Researcher: The target is a bacterial KTSC domain-containing protein.

Target sequence: MQSYRNLAGNSGVEAFDILTDGIWVRFVNGGTYLYDYRVPGRAHVEQMKRLARAGRGLSSYISRSGAQYAERID

Starting minibinder sequence: MPITRAEARAMFSEPENREILKKYYRYYARRGRPWYAFLKLGKGMFQRYFGRKPSVEDSRISREVFREMEAEFAQ

Computed backbone of the complex, before any changes:
């Protein structure tokens, strides 16, 4: 996984992996979650990729948007 | 087209890949997080071996095969 830069300094997101049709997001204390084009959908996934690359706003976006995950790994 | 299970096994069985997976598996297993070896290394290993970004299905297949091979990395 690629480390999340956390430029705001207060993110619950630790790392991510960008896939062609999804993104894995690892949270500091919450496991690892897959978001893909099926769940929660392409628009959410592409926004998450943009925020992940930018290093800010990813955790806030996931929390506020209500985007559902497709899978979870503990 | 997603990778096959046989292709995933070949990737994890490459001597250099196998050795680094064993090293990271032992490190994270001692910390109660053995899956982190795959999470840490899997995408980069896939991209080097197959020359492309993994899809969700590639990732799913790789995880299933990694899980099946887990005992080999614990040695």
């Amino acid at each position: 996984m690629q480390s999340y830069r956390n430029l705001a300094g207060n993110s619950g997101v630790e790392a991510f992996d960008i896939l062609t049709d999804g993104i894995w997001v690892r949270f500091v204390n919450g496991g690892t979650y897959l978001y893909d084009y099926r769940v929660p959908g392409r628009a959410h996934v592409e926004q998450m990729k943009r925020l992940a690359r930018a290093g800010r706003g990813l955790s806030s976006y996931i929390s506020r948007s209500g985007a559902q995950y497709a899978e979870r790994i503990d | 087209m997603p990778i096959t299970r046989a292709e995933a096994r070949a990737m994890f069985s490459e001597p250099e890949n196998r050795e680094i997976l064993k090293k990271y598996y032992r490190y994270y297993a001692r910390r109660g997080r053995p899956w982190y070896a795959f999470l840490k290394l899997g995408k980069g290993m896939f991209q080097r071996y197959f020359g492309r970004k993994p899809s969700v299905e590639d990732s799913r297949i790789s995880r299933e095969v990694f899980r099946e091979m887990e005992a080999e990395f614990a040695q």

Modeller: Every structure and binding outcome here is a computed prediction rather than a measurement.

Researcher: What does L39E, in the binder's third helix, do?

Modeller: Predicted affinity falls sharply. Leu39 makes a backbone-to-backbone hydrogen bond with target Met1, while the glutamate candidate cannot be placed reliably on the target. Glutamate could make the same backbone bond, so the likelier problem is a charge where a hydrophobic side chain fits.

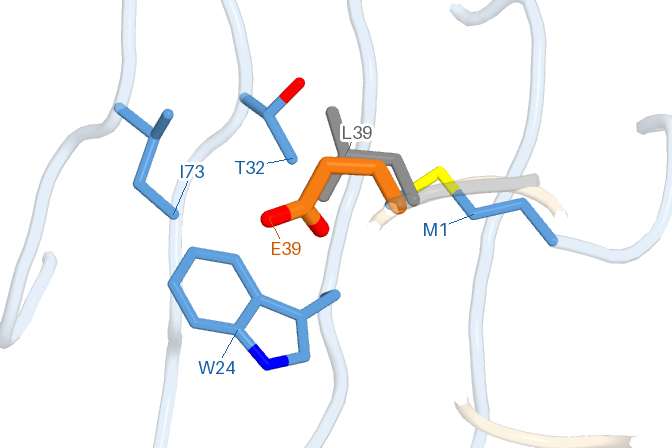
L39E overlaid on the earlier pose, with the old side chain gray, the new one orange, and target Met1, Trp24, Thr32 and Ile73 blue. Each close-up shows one of several predicted models, with close polar atoms joined by dashes; the discussion ignores those that don't recur across predictions.

Researcher: And V56R+R63E, both in helix 4?

Modeller: There is a large fall in predicted affinity. Val56 nestles against target Leu19, Asp21 and Leu34, while Arg63 lies against target Trp24 and Ile73 and forms a salt bridge with Glu71. No dependable binding arrangement emerges for the candidate. Crowding at 56 or repulsion from Glu71 at 63 could be responsible.

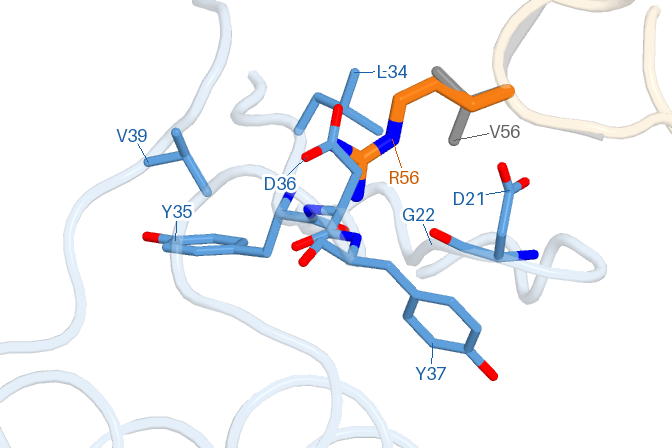
V56R overlaid on the earlier pose, with target residues including Asp21, Leu34 and Asp36.

Researcher: What about R60A, in the same helix?

Modeller: Predicted affinity falls steeply. Alanine cannot replace Arg60's salt bridge with target Glu71, and the binder's placement becomes uncertain. That suggests the charge pair matters in the starting design.

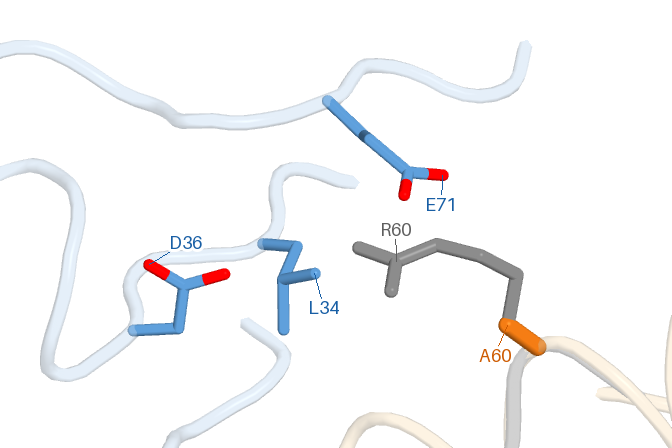
R60A overlaid on the earlier pose, with target Leu34, Asp36 and Glu71.

Researcher: How does K53R+R63T fare, changing helix 4 and the loop before it?

Modeller: It brings a large fall in predicted affinity. Binder Lys53 rests against target Leu19 and Thr20, close to the target's own positively charged Arg53. Arginine keeps that like charge, and threonine at 63 cannot form the salt bridge with target Glu71. The modelled complex is unreliable, and the two effects cannot be separated.

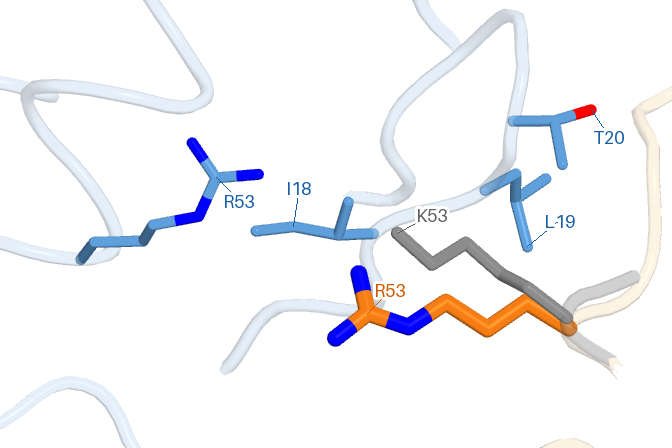
Binder K53R overlaid on the earlier pose, with target Ile18, Leu19, Thr20 and Arg53.

Researcher: What happens with Y36Q+V56R, in helices 3 and 4?

Modeller: Predicted affinity falls far, so the starting sequence remains the working design. Tyr36 originally leans on target Arg26, but this candidate has no clear docking position. Both candidates containing V56R fare badly, hinting that a long, charged side chain is unwelcome between target Leu19 and Leu34, although neither isolates it.

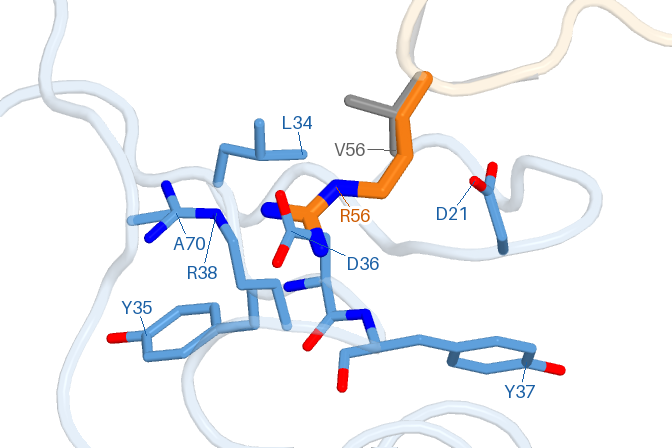
V56R overlaid on the earlier pose, with target residues including Asp21, Leu34 and Arg38.

Researcher: And K53Q alone, in the loop?

Modeller: Predicted affinity rises, and K53Q enters the working design. Gln53 keeps lysine's contacts with target Leu19 and Thr20, reaches Ile18, and hydrogen-bonds to the Leu19 backbone. Being neutral, it also removes the like charge near target Arg53, which plausibly helps. Elsewhere, binder Arg63 loses contact with target Ile73.

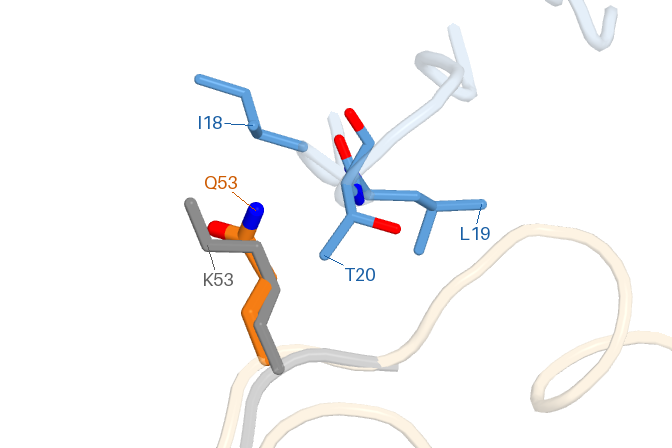
K53Q with target Ile18, Leu19 and Thr20.

Researcher: What does S55E do in that loop?

Modeller: Predicted affinity falls sharply, so serine stays. Ser55 only grazes target Leu19, Thr20 and Asp21, yet with glutamate the binder has no trustworthy placement. Such light contacts explain little, though a larger, negative side chain might crowd this spot or repel Asp21.

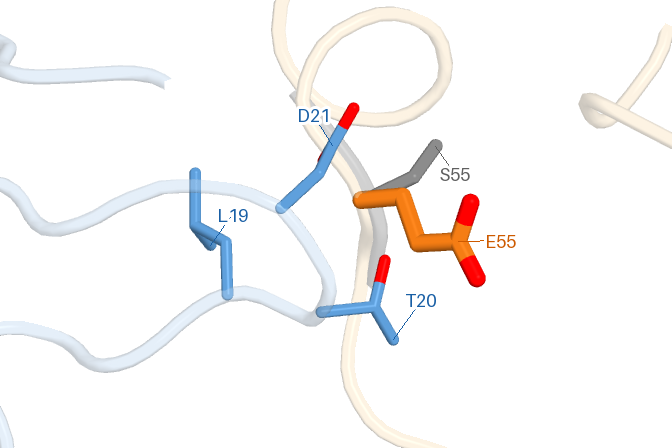
S55E overlaid on the earlier pose, with target Leu19, Thr20 and Asp21.

Researcher: How about K40E, a charge reversal in helix 3?

Modeller: This gives a rise in predicted affinity and is carried forward. Glu40 retains lysine's backbone hydrogen bond with target Met1 and adds a salt bridge with Arg26, so complementary charge is the likely benefit. Binder Leu39 also gains contacts with target Thr32 and Ile73, and binder Arg63 meets Ile73 again.

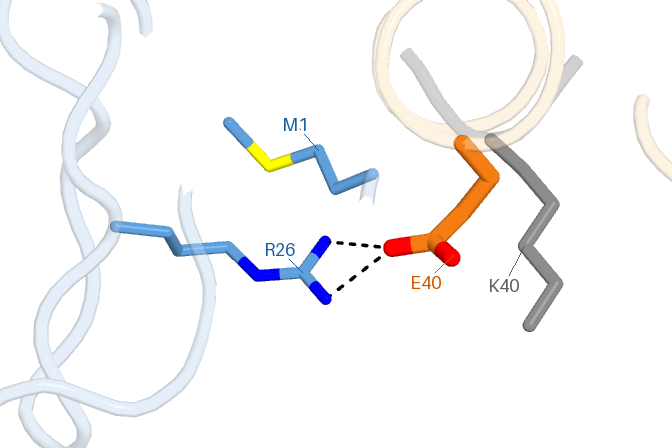
K40E with target Met1 and Arg26.

Researcher: What comes of L39I+K43R, also in helix 3?

Modeller: Predicted affinity falls, and neither is kept. Ile39 touches target Met1 and Ile73 but lacks leucine's backbone bond to Met1 and its Thr32 contact. Arg43 gains a salt bridge with target Asp17 while giving up lysine's packing and hydrogen bond with Ile18, whose backbone now bonds to binder Gln53. The losses seem to outweigh the gains, but either substitution could be the cause.

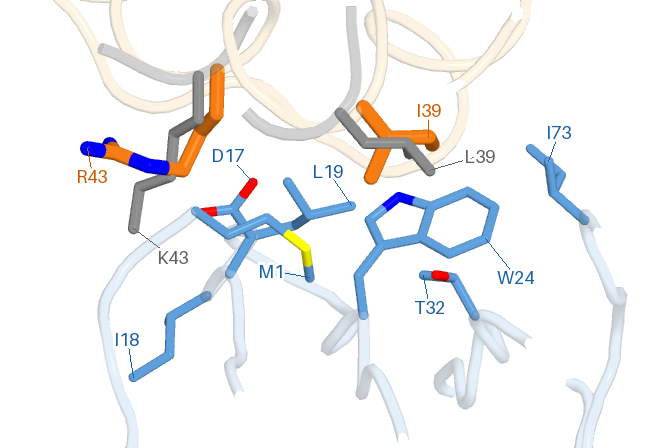
L39I+K43R with target residues including Met1, Asp17, Ile18, Thr32 and Ile73.

Researcher: And K43V+S59A, in helices 3 and 4?

Modeller: Predicted affinity rises, and both join the working design. Val43 stays against target Asp17 and exchanges lysine's Ile18 contacts for packing against Trp24. Ala59 replaces serine's hydrogen bond to Trp24 with a nonpolar contact. Binder Phe38 and Leu39 also close in on that ring, and Leu39 reaches target Asp74.

Some contacts go: binder Trp35 leaves target Ile73, Leu39 loses its backbone bond to target Met1, and Arg63 leaves target Trp24. A hydrophobic cluster around the large indole ring probably more than compensates, though the credit belongs to the pair.

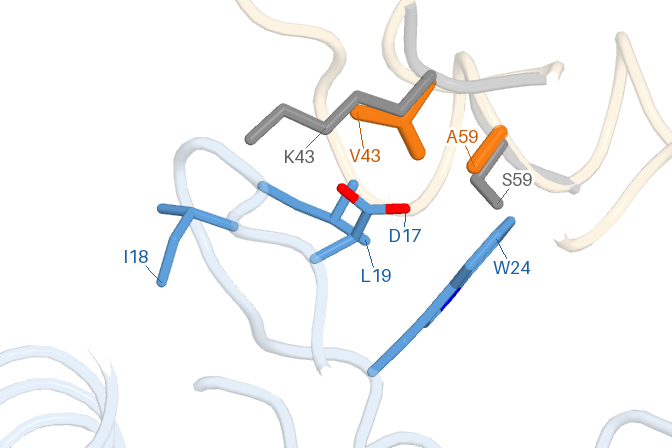
K43V+S59A with target Asp17, Ile18, Leu19 and Trp24.

Researcher: What about P54L, back in the loop?

Modeller: The result is a fall in predicted affinity, so proline remains. Leu54 preserves the contact with target Leu19 and the backbone bond with Thr20, and adds another hydrogen bond to Thr20, while binder Leu39 loses target Asp74. These changes do not clearly explain the fall. Proline's rigidity may help hold the loop in shape.

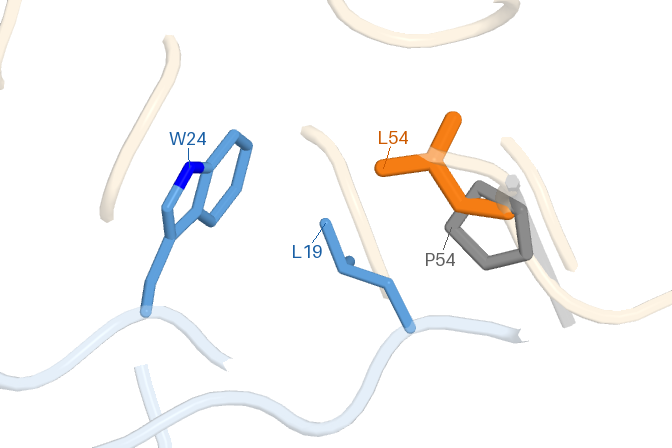
P54L with target Leu19 and Trp24.

Researcher: How does the neighbouring substitution Q53E fare?

Modeller: Predicted affinity is about the same, and Gln53 stays. Glutamine touches target Ile18, Leu19 and Thr20 and bonds to the Ile18 backbone, whereas glutamate keeps only the Thr20 contact. Since that costs little, the earlier gain from K53Q may owe more to removing a positive charge than to adding contacts.

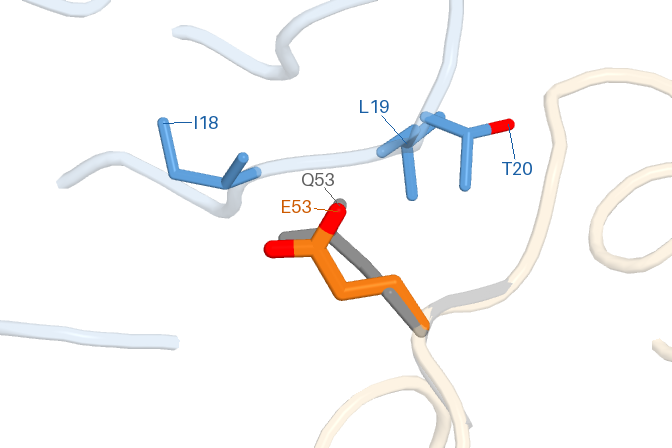
Q53E with target Ile18, Leu19 and Thr20.

Researcher: And V43I, in helix 3?

Modeller: Predicted affinity holds roughly steady. Isoleucine keeps valine's contacts with target Asp17 and Trp24 and extends to Leu19. There appears to be room for the extra carbon but no clear benefit, so the working design retains valine.

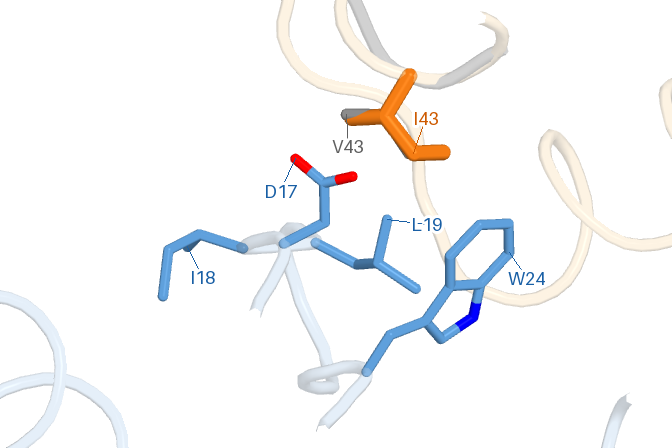
V43I with target Asp17, Ile18, Leu19 and Trp24.

Researcher: What does Y36E do in that helix?

Modeller: It leaves predicted affinity essentially unchanged and is not adopted. In the working design, Tyr36 only brushes target Arg26 and Asp74. Glu36 forms a salt bridge with Arg26 but also sits near the negative Asp74, so attraction and repulsion may cancel.

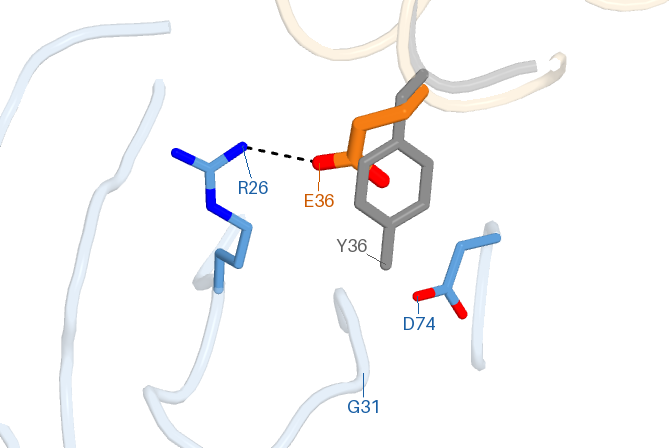
Y36E with target Arg26, Gly31 and Asp74.

Researcher: How about I20L+M45L, in helices 2 and 3?

Modeller: Predicted affinity hardly moves, and the pair is left out. Neither position touches the target consistently, before or after, and both side chains remain hydrophobic, which fits the lack of effect.

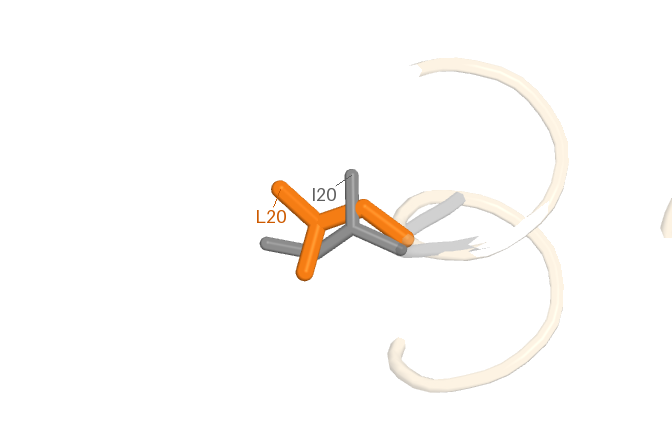
I20L, with no target residue close enough to be drawn.

Researcher: And W35D, in helix 3?

Modeller: There is little change in predicted affinity, so tryptophan is retained. Trp35 has no persistent target contact in the working design. Asp35 just skims target Ile73, and binder Arg63 gains a hydrogen bond to that residue's backbone without evident benefit. Position 35 seems peripheral.

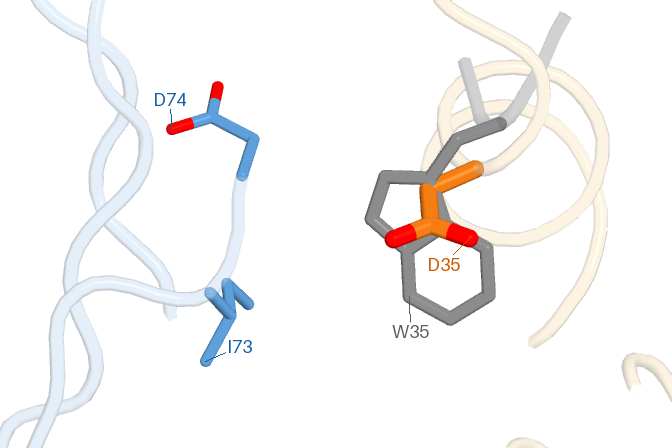
W35D with target Ile73 and Asp74.

Researcher: Which design is best overall?

Modeller: The working design carrying K40E+K43V+K53Q+S59A. Its predicted affinity is far above the start's, and its interface is modelled with confidence.

Final sequence: MPITRAEARAMFSEPENREILKKYYRYYARRGRPWYAFLELGVGMFQRYFGRQPSVEDARISREVFREMEAEFAQ

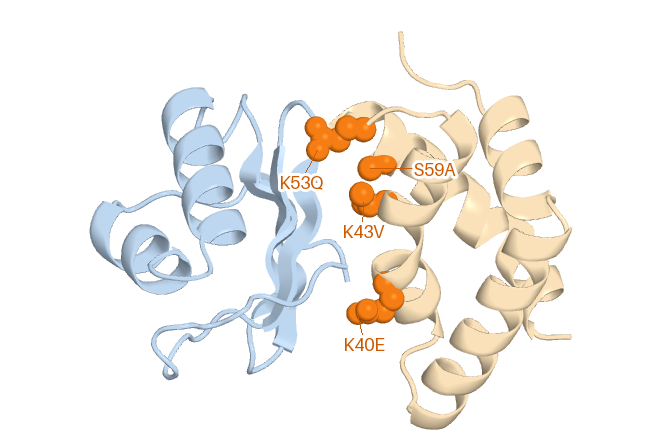
The whole final complex, with the target pale blue, the binder pale orange, and side chains that differ from the start as orange spheres.

Researcher: What does this target want from a binder?

Modeller: The predictions favor nonpolar packing on the target's strands, with complementary charges around it. Binder Phe38, Leu39, Ala59 and valine or isoleucine at 43 surround target Trp24, while the compact Val56 fits against target Leu19 and Leu34. Glutamate at binder position 40 pairs with target Arg26, and arginine at 63 with target Glu71. Binder Arg60 is also worth keeping, given the cost of removing it from the starting design, though its salt bridge is not among the final contacts.

In the binder's loop, they favor glutamine or glutamate over lysine at 53, and proline at 54, whose backbone bonds to target Thr20. They argue against glutamate at 39 or 55 and leucine at 54. On the less certain evidence of paired substitutions, they also discourage arginine at 56, replacing Arg63, and combining isoleucine at 39 with arginine at 43.